# Varying an antibody Fv against ribosomal protein bS16

The target is bacterial small ribosomal subunit protein bS16.

Target sequence: MVVIRLARGGAKKRPFFNIVAADSRNRRDGRFIERVGYYNPVASGAEKGLVVNTERLAYWEQNGAQLSPTVARLVKQAAKAAA

Starting Fv, numbered sequentially along each chain: VH: EVQLVQSGAEVKKPGASVKVSCKASGYTFTDYSMHWVRQAPGQGLEWIGGIELDSGGTIYRRKFQGRVTMTADTSTSTVYMELSSLRSEDTAVYYCAREYIFILEYWGQGTLVTVSS VL: DVQVTQSPSSLSASVGDRVTITCRSSQSVEDEDGLSLLSWYLHKPGKAPQLLIYEVSNRASGVPDRFSGSGSGTDFTLTISSLQPEDFATYYCMQQEGDHQTFGQGTKVEIK

Structure prediction before any mutation:
């Protein structure tokens, strides 16, 4: 089953999360199929802290992928912040 | 600048209702959720609930379920919290606060509601 | 329902002291995605609460670096490395779990 979830990215103790389509049997921070966005909780200035590729997310949702609860909240907020 | 301006202090009797307003400016009103938090005298902060302004969807702390109603008027960018069947322990300062990505960064000035016989 | 308990309920300290406040949740704060939604707020009488720390350890904009947060699981800590006169306030941790928010009961910090 494909899930859309966060996977910890980045290095050197800087929090950064990829939003990924992955096989639900894989480890959370392991192998994934596609990155569909990111969440950077420490973004500053002109950096975007939350980016979602809505076209790729829609593709995966149409094909039965389920969003983790946290990703669902982030996706909702990303849609609002598009303005 | 983001500003949240609340209605003035209220004095109510037990059993009455109160409706506190929170007028937002400086941002796109429907892009965010609004939460209400109160502080009774000598007590800590207590989350009451929140409203998503794009959908009108609400979530209330179980303690307040059935007594609280949150609504919004998008034409005036104003959120309302109505608390019914007031008791003396509902005496508190009530704050509205805007949520973005899991935090309450912008707060209203607070509204004192006093419930006394 | 999530229960969030702070310790101590109050403390007195001198300017320049290191102050540590703890926050304990009745259940793990880390969600299924590895995100820990634990924040710290400062509240002074007559003023609105102010965000200090979010997601355990990230300082909000404009917050002095003497404030730091740490912890994992159910146990979290706010540290003020060198207490200043303006730090007299009540401090709250807050856990977000799903759509619900739960504040700790608060820790009042008094300057001797």
């Amino acid at each position: 089953m494909v899930v859309i979830r966060l996977a910890r990215g980045g290095a050197k103790k800087r929090p950064f999360f990829n939003i990924v389509a992955a096989d639900s049997r894989n480890r959370r921070d392991g192998r994934f199929i596609e990155r569909v966005g990111y969440y950077n909780p420490v973004a500053s200035g002109a950096e975007k802290g939350l980016v979602v590729n809505t076209e790729r997310l829609a593709y995966w949702e149409q094909n039965g992928a389920q969003l983790s609860p946290t990703v669902a909240r982030l996706v909702k907020q990303a849609a609002k912040a598009a303005a | 600048e983001v500003q949240l301006v609340q209605s003035g202090a209220e004095v109510k009797k037990p059993g009455a209702s109160v409706k506190v307003s929170c007028k937002a400016s400086g941002y796109t009103f429907t892009d965010y959720s609004m939460h209400w938090v109160r502080q009774a005298p000598g007590q800590g902060l207590e989350w009451i609930g929140g409203i998503e302004l794009d959908s009108g969807g609400t979530i209330y702390r179980r303690k307040f379920q059935g007594r609280v109603t949150m609504t919004a008027d998008t034409s005036t960018s104003t959120v309302y919290m109505e608390l019914s069947s007031l008791r003396s322990e509902d005496t508190a300062v009530y704050y509205c606060a805007r949520e973005y990505i899991f935090i309450l960064e912008y707060w209203g000035q607070g509204t004192l509601v006093t419930v006394s016989s | 329902d999530v229960q969030v308990t702070q310790s101590p309920s109050s403390l007195s300290a001198s300017v320049g002291d290191r102050v540590t406040i703890t926050c304990r949740s009745s259940q793990s704060v880390e969600d299924e995605d590895g995100l820990s939604l634990l924040s710290w707020y400062l509240h002074k009488p007559g003023k609105a609460p102010q965000l200090l720390i979010y997601e355990v350890s990230n300082r909000a904009s404009g917050v002095p670096d003497r404030f730091s947060g740490s912890g994992s699981g159910t146990d979290f800590t706010l540290t003020i490395s060198s207490l200043q006169p303006e730090d007299f306030a009540t401090y709250y941790c807050m856990q977000q779990e799903g759509d619900h928010q739960t504040f700790g009961q608060g820790t009042k910090v008094e300057i001797k």

All structures and binding effects here are computed by a model, not measured.

## 1. Heavy p.Asp31Asn + p.Ser33Asp + p.Leu104Pro

This variant is predicted to bind better than the starting design. In CDR-H1, heavy Ser33 only grazes target Lys80, whereas Asp33 forms a salt bridge with it. Heavy Asn31 trades packing against that lysine for a backbone hydrogen bond to target Gln77. Heavy position 104, in CDR-H3, has no lasting contact before or after.

The new charge pair is a plausible source of the gain, but the changes are not separated. All three are carried forward.

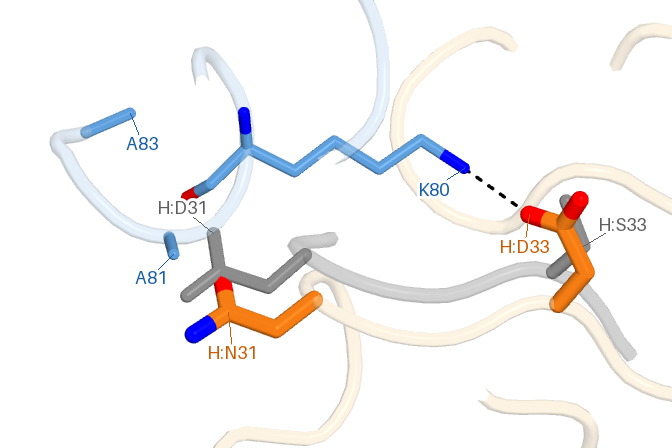
Heavy p.Asp31Asn + p.Ser33Asp, with old side chains in gray, new ones in orange, and target Lys80, Ala81 and Ala83 in blue. In every panel, a dashed line is a polar contact in that particular model; the discussion ignores those that don't recur across predictions.

## 2. Heavy p.Asp33Glu + p.Phe102Ser

The pair scores far below the best design so far and is dropped. Beforehand, heavy Asp33 pairs with target Lys80, and heavy Phe102 in CDR-H3 rests against target Arg73 and Leu74. The variant cannot be placed reliably, so its contacts are unknown. Either losing the ring or lengthening the acid could be responsible.

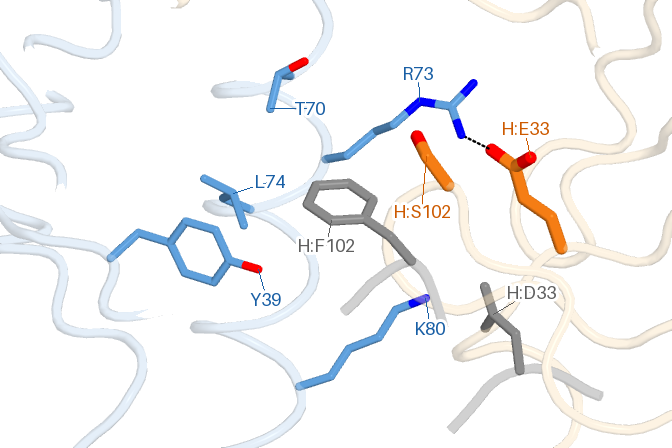
Heavy p.Asp33Glu + p.Phe102Ser with target Tyr39, Thr70, Arg73, Leu74 and Lys80.

## 3. Heavy p.Ile101Leu

This CDR-H3 change is predicted to be roughly neutral. Heavy Ile101 packs against target Tyr39 and Leu50, while leucine lies against target Gln77 instead, and heavy Asn31 gains contacts with target Lys80. Moving the side-chain branch seems to exchange contacts of similar worth. Isoleucine stays.

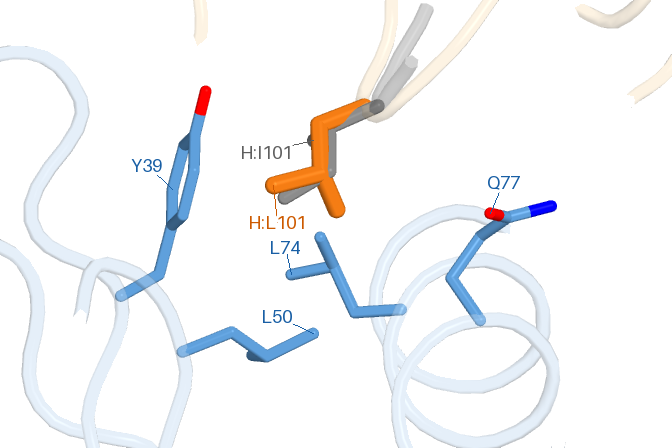
Heavy p.Ile101Leu with target Tyr39, Leu50, Leu74 and Gln77.

## 4. Heavy p.Glu52Asp + light p.Gln96Asp

Together, these changes are predicted to stabilize the complex. In CDR-H2, heavy Glu52 forms a salt bridge with target Lys76 alone, while the shorter aspartate pairs with both Lys76 and Lys80, a helical turn apart. In CDR-L3, light Asp96 turns a glancing contact with target Arg73 into a salt bridge, as light Gly98 and Asp99 lose their bonds to that arginine.

Both acids appear well placed for this basic helix, and both are kept.

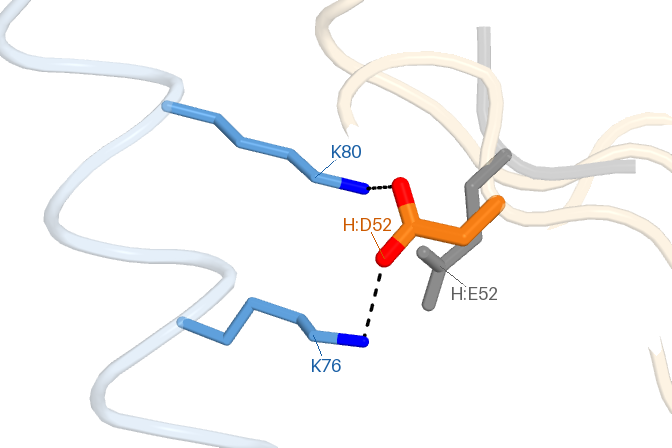
Heavy p.Glu52Asp with target Lys76 and Lys80.

## 5. Heavy p.Asp54Trp + light p.Glu30Gln

The result is a poorer predicted binder, and neither change is kept. Heavy Trp54 in CDR-H2 preserves packing against target Lys80 and also reaches Ala83. In CDR-L1, neutral light Gln30 gives up glutamate's salt bridge to target Arg28. The added packing may not repay the removal of two acids near basic residues.

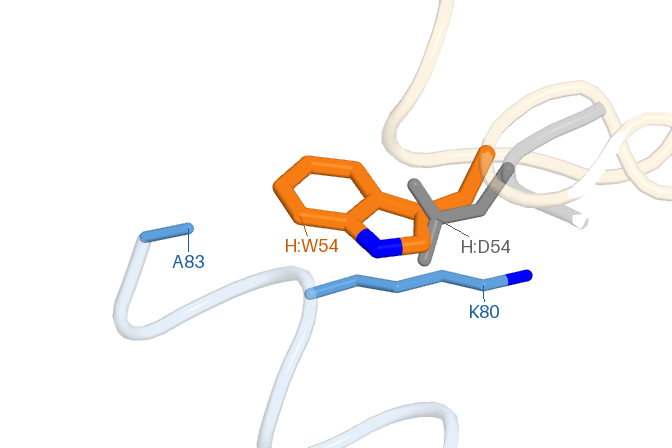
Heavy p.Asp54Trp with target Lys80 and Ala83.

## 6. Light p.Asn58Val

Valine at this CDR-L2 position is predicted to be deleterious. Both side chains touch target Val42, so the more hydrophobic one finds no new partner, and light Y54's ring, Tyr54, stops packing against target Pro41. The branched valine may disturb the fit along this target loop. Asparagine remains.

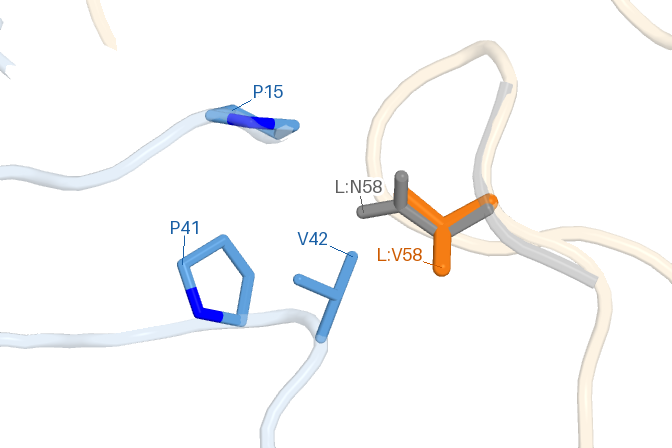
Light p.Asn58Val with target Pro15, Pro41 and Val42.

## 7. Heavy p.Asn31Asp + p.Asp52Asn + p.Phe102Leu

This combination is predicted to bind far worse and is discarded. Heavy Asp31 lacks the backbone hydrogen bond to target Gln77, and uncharged heavy Asn52 forfeits the salt bridges to target Lys76 and Lys80. Heavy Leu102 still meets target Tyr39, Arg73 and Leu74 but misses Thr70. Polar bonds and packing erode together, so no single change can be blamed.

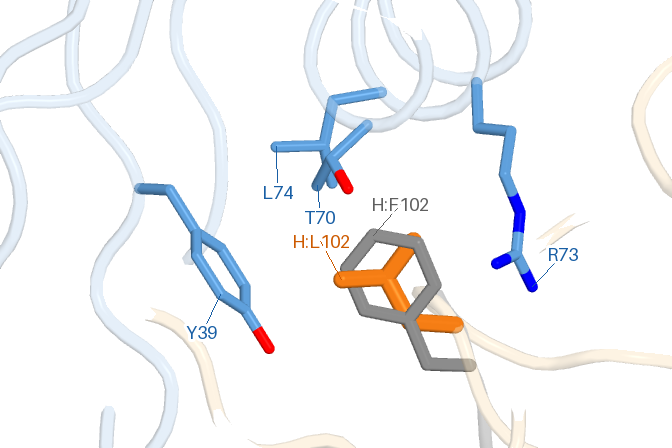
Heavy p.Phe102Leu with target Tyr39, Thr70, Arg73 and Leu74.

## 8. Light p.Tyr54Leu

This framework change scores below the best design so far. Light Tyr54 both packs against target Pro41 and hydrogen-bonds to its backbone, while leucine, lacking a hydroxyl, keeps only the packing. Heavy Glu99 also loses its salt bridge to target Arg73, so the cost may be partly indirect. Tyrosine is retained.

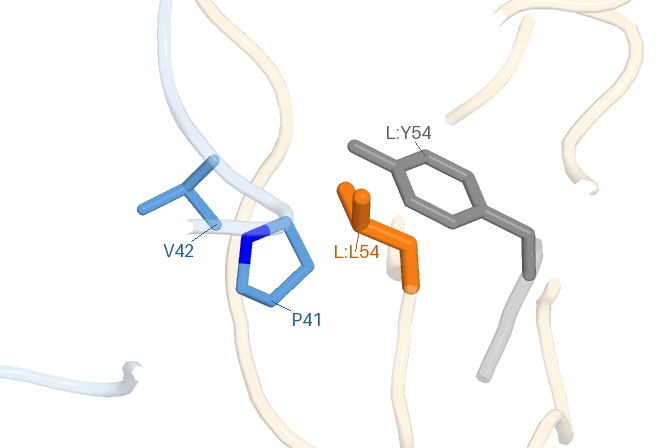
Light p.Tyr54Leu with target Pro41 and Val42.

## 9. Light p.Asp96Tyr

Tyrosine here is predicted to destabilize the complex greatly and is not adopted. It replaces the acid that pairs with target Arg73, and no trustworthy bound arrangement emerges. Lost charge and added bulk are both possible causes, but there are no contacts to decide between them.

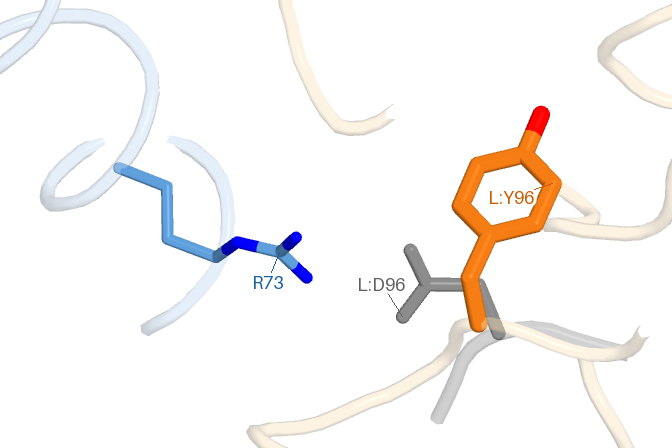
Light p.Asp96Tyr with target Arg73.

## 10. Light p.Asp96Gln

Restoring the original glutamine gives a poorer predicted binder. The salt bridge to target Arg73 fades to a faint contact, and although light Asp99 pairs with the arginine again, that apparently does not compensate. This reversal isolates one change from variant 4, showing that light Asp96 contributes in its own right. It stays.

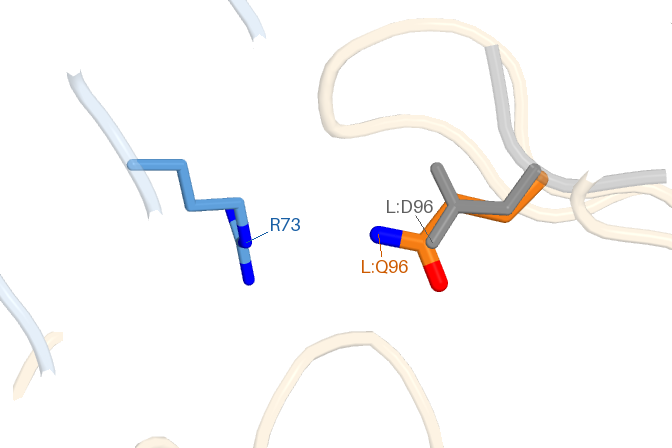
Light p.Asp96Gln with target Arg73.

## 11. Heavy p.Phe102Ser

On its own, this change scores far below the best design so far. Heavy Phe102 nestles among target Tyr39, Thr70, Arg73 and Leu74, whereas the serine variant has no dependable placement. A small polar side chain presumably cannot cover that patch. This loss alone could account for variant 2, leaving the effect of heavy Glu33 unresolved. Phenylalanine is kept.

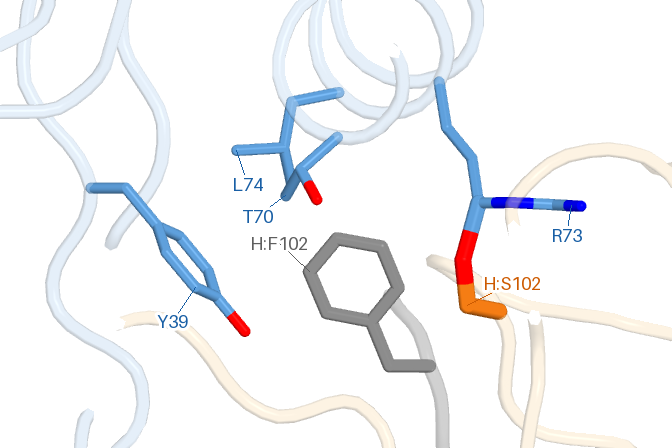
Heavy p.Phe102Ser with target Tyr39, Thr70, Arg73 and Leu74.

## 12. Light p.Gln101Tyr

This CDR-L3 change is predicted to be beneficial and is carried forward. Light Gln101 makes no persistent target contact, and tyrosine only brushes target Arg73, while heavy Asp54 ceases to pack against target Lys80. These contacts do not explain the gain.

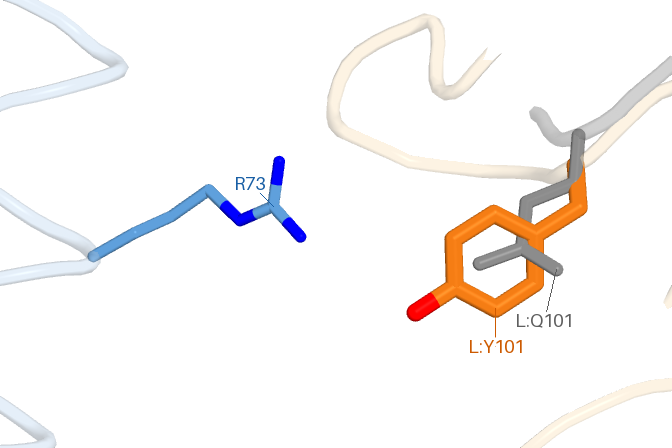
Light p.Gln101Tyr with target Arg73.

## 13. Heavy p.Asp52Ser + heavy p.Phe102Leu + light p.Glu30Asp

The variant is predicted to bind much worse and is set aside. Heavy Ser52 offers a hydrogen bond to target Lys76 in place of salt bridges to Lys76 and Lys80. Heavy Leu102 again misses target Thr70. Light Asp30 keeps its charge but loses the bridge to target Arg28, probably for lack of reach. New contacts elsewhere, including a bridge from heavy Asp54 to target Lys76, do not offset the combined losses.

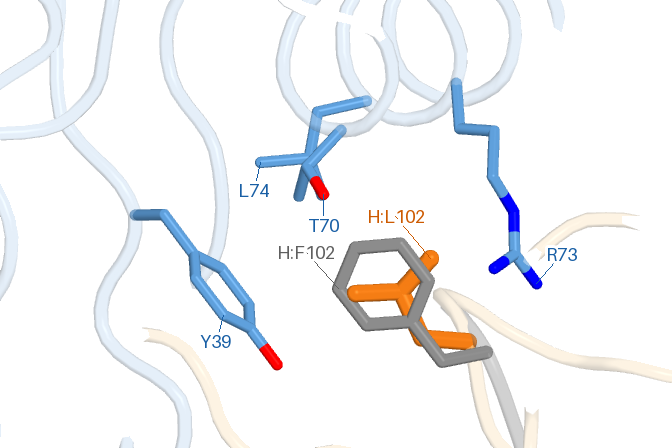
Heavy p.Phe102Leu with target Tyr39, Thr70, Arg73 and Leu74.

## 14. Heavy p.Asp33Ser + heavy p.Pro104Leu + light p.Asp96Gln

Returning these positions to their starting residues is predicted to be strongly deleterious. Heavy Ser33 loses the salt bridges that aspartate now makes with target Lys76 and Lys80, and light Gln96 loses the bridge to target Arg73. Heavy position 104 still has no regular contact. The drop is larger than in variant 10, suggesting that at least one heavy change also matters. None is kept.

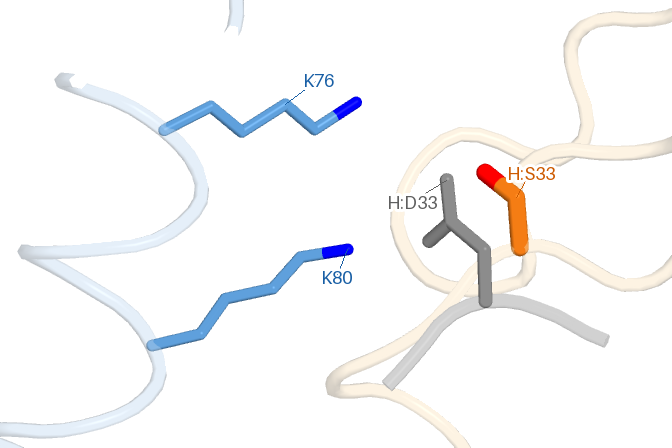
Heavy p.Asp33Ser with target Lys76 and Lys80.

## 15. Heavy p.Glu99Asn + heavy p.Glu105Asp + light p.His100Pro

These changes yield a far poorer predicted binder and are dropped. In CDR-H3, heavy Glu99 forms a salt bridge with target Arg73 that asparagine cannot make. Heavy position 105 and light position 100 have no stable target contact in either form. The lost bridge is the visible suspect, although proline could also reshape CDR-L3.

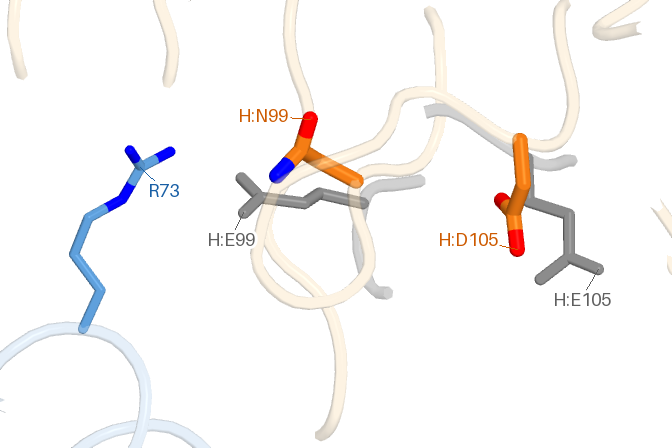
Heavy p.Glu99Asn + p.Glu105Asp with target Arg73.

## The resulting design and what bS16 favors

The overall best is variant 12, predicted to bind far better than the start. It carries heavy p.Asp31Asn + p.Ser33Asp + p.Glu52Asp + p.Leu104Pro and light p.Gln96Asp + p.Gln101Tyr.

Final sequence: VH: EVQLVQSGAEVKKPGASVKVSCKASGYTFTNYDMHWVRQAPGQGLEWIGGIDLDSGGTIYRRKFQGRVTMTADTSTSTVYMELSSLRSEDTAVYYCAREYIFIPEYWGQGTLVTVSS VL: DVQVTQSPSSLSASVGDRVTITCRSSQSVEDEDGLSLLSWYLHKPGKAPQLLIYEVSNRASGVPDRFSGSGSGTDFTLTISSLQPEDFATYYCMQDEGDHYTFGQGTKVEIK

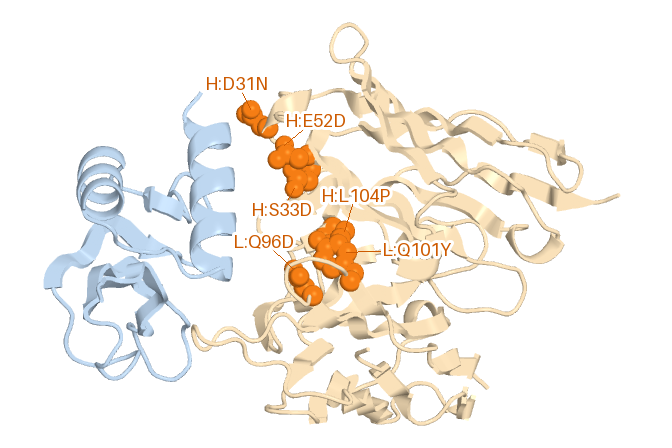
The final complex, with the target in pale blue, the binder in pale orange and side chains that differ from the start as orange spheres.

The predictions favor an aromatic anchor with acids facing the target's basic helix. Heavy Phe102 covers target Tyr39, Thr70, Arg73 and Leu74, while neighboring heavy position 101 accepts isoleucine or leucine. Heavy Asp33 and Asp52 pair with target Lys76 and Lys80, and heavy Glu99 and light Asp96 with target Arg73. Of these acids, only light Asp96 is tested alone.

Along the target's loops, the predictions favor light Tyr54 and Asn58 against Pro41 and Val42 and, less certainly, the long acid light Glu30 reaching Arg28. Tyrosine is also preferred at light position 101, for unclear reasons.

They argue against shrinking heavy Phe102 to serine, neutralizing the paired acids, putting tyrosine at light position 96, or replacing light Tyr54 or Asn58 with the aliphatic residues tried.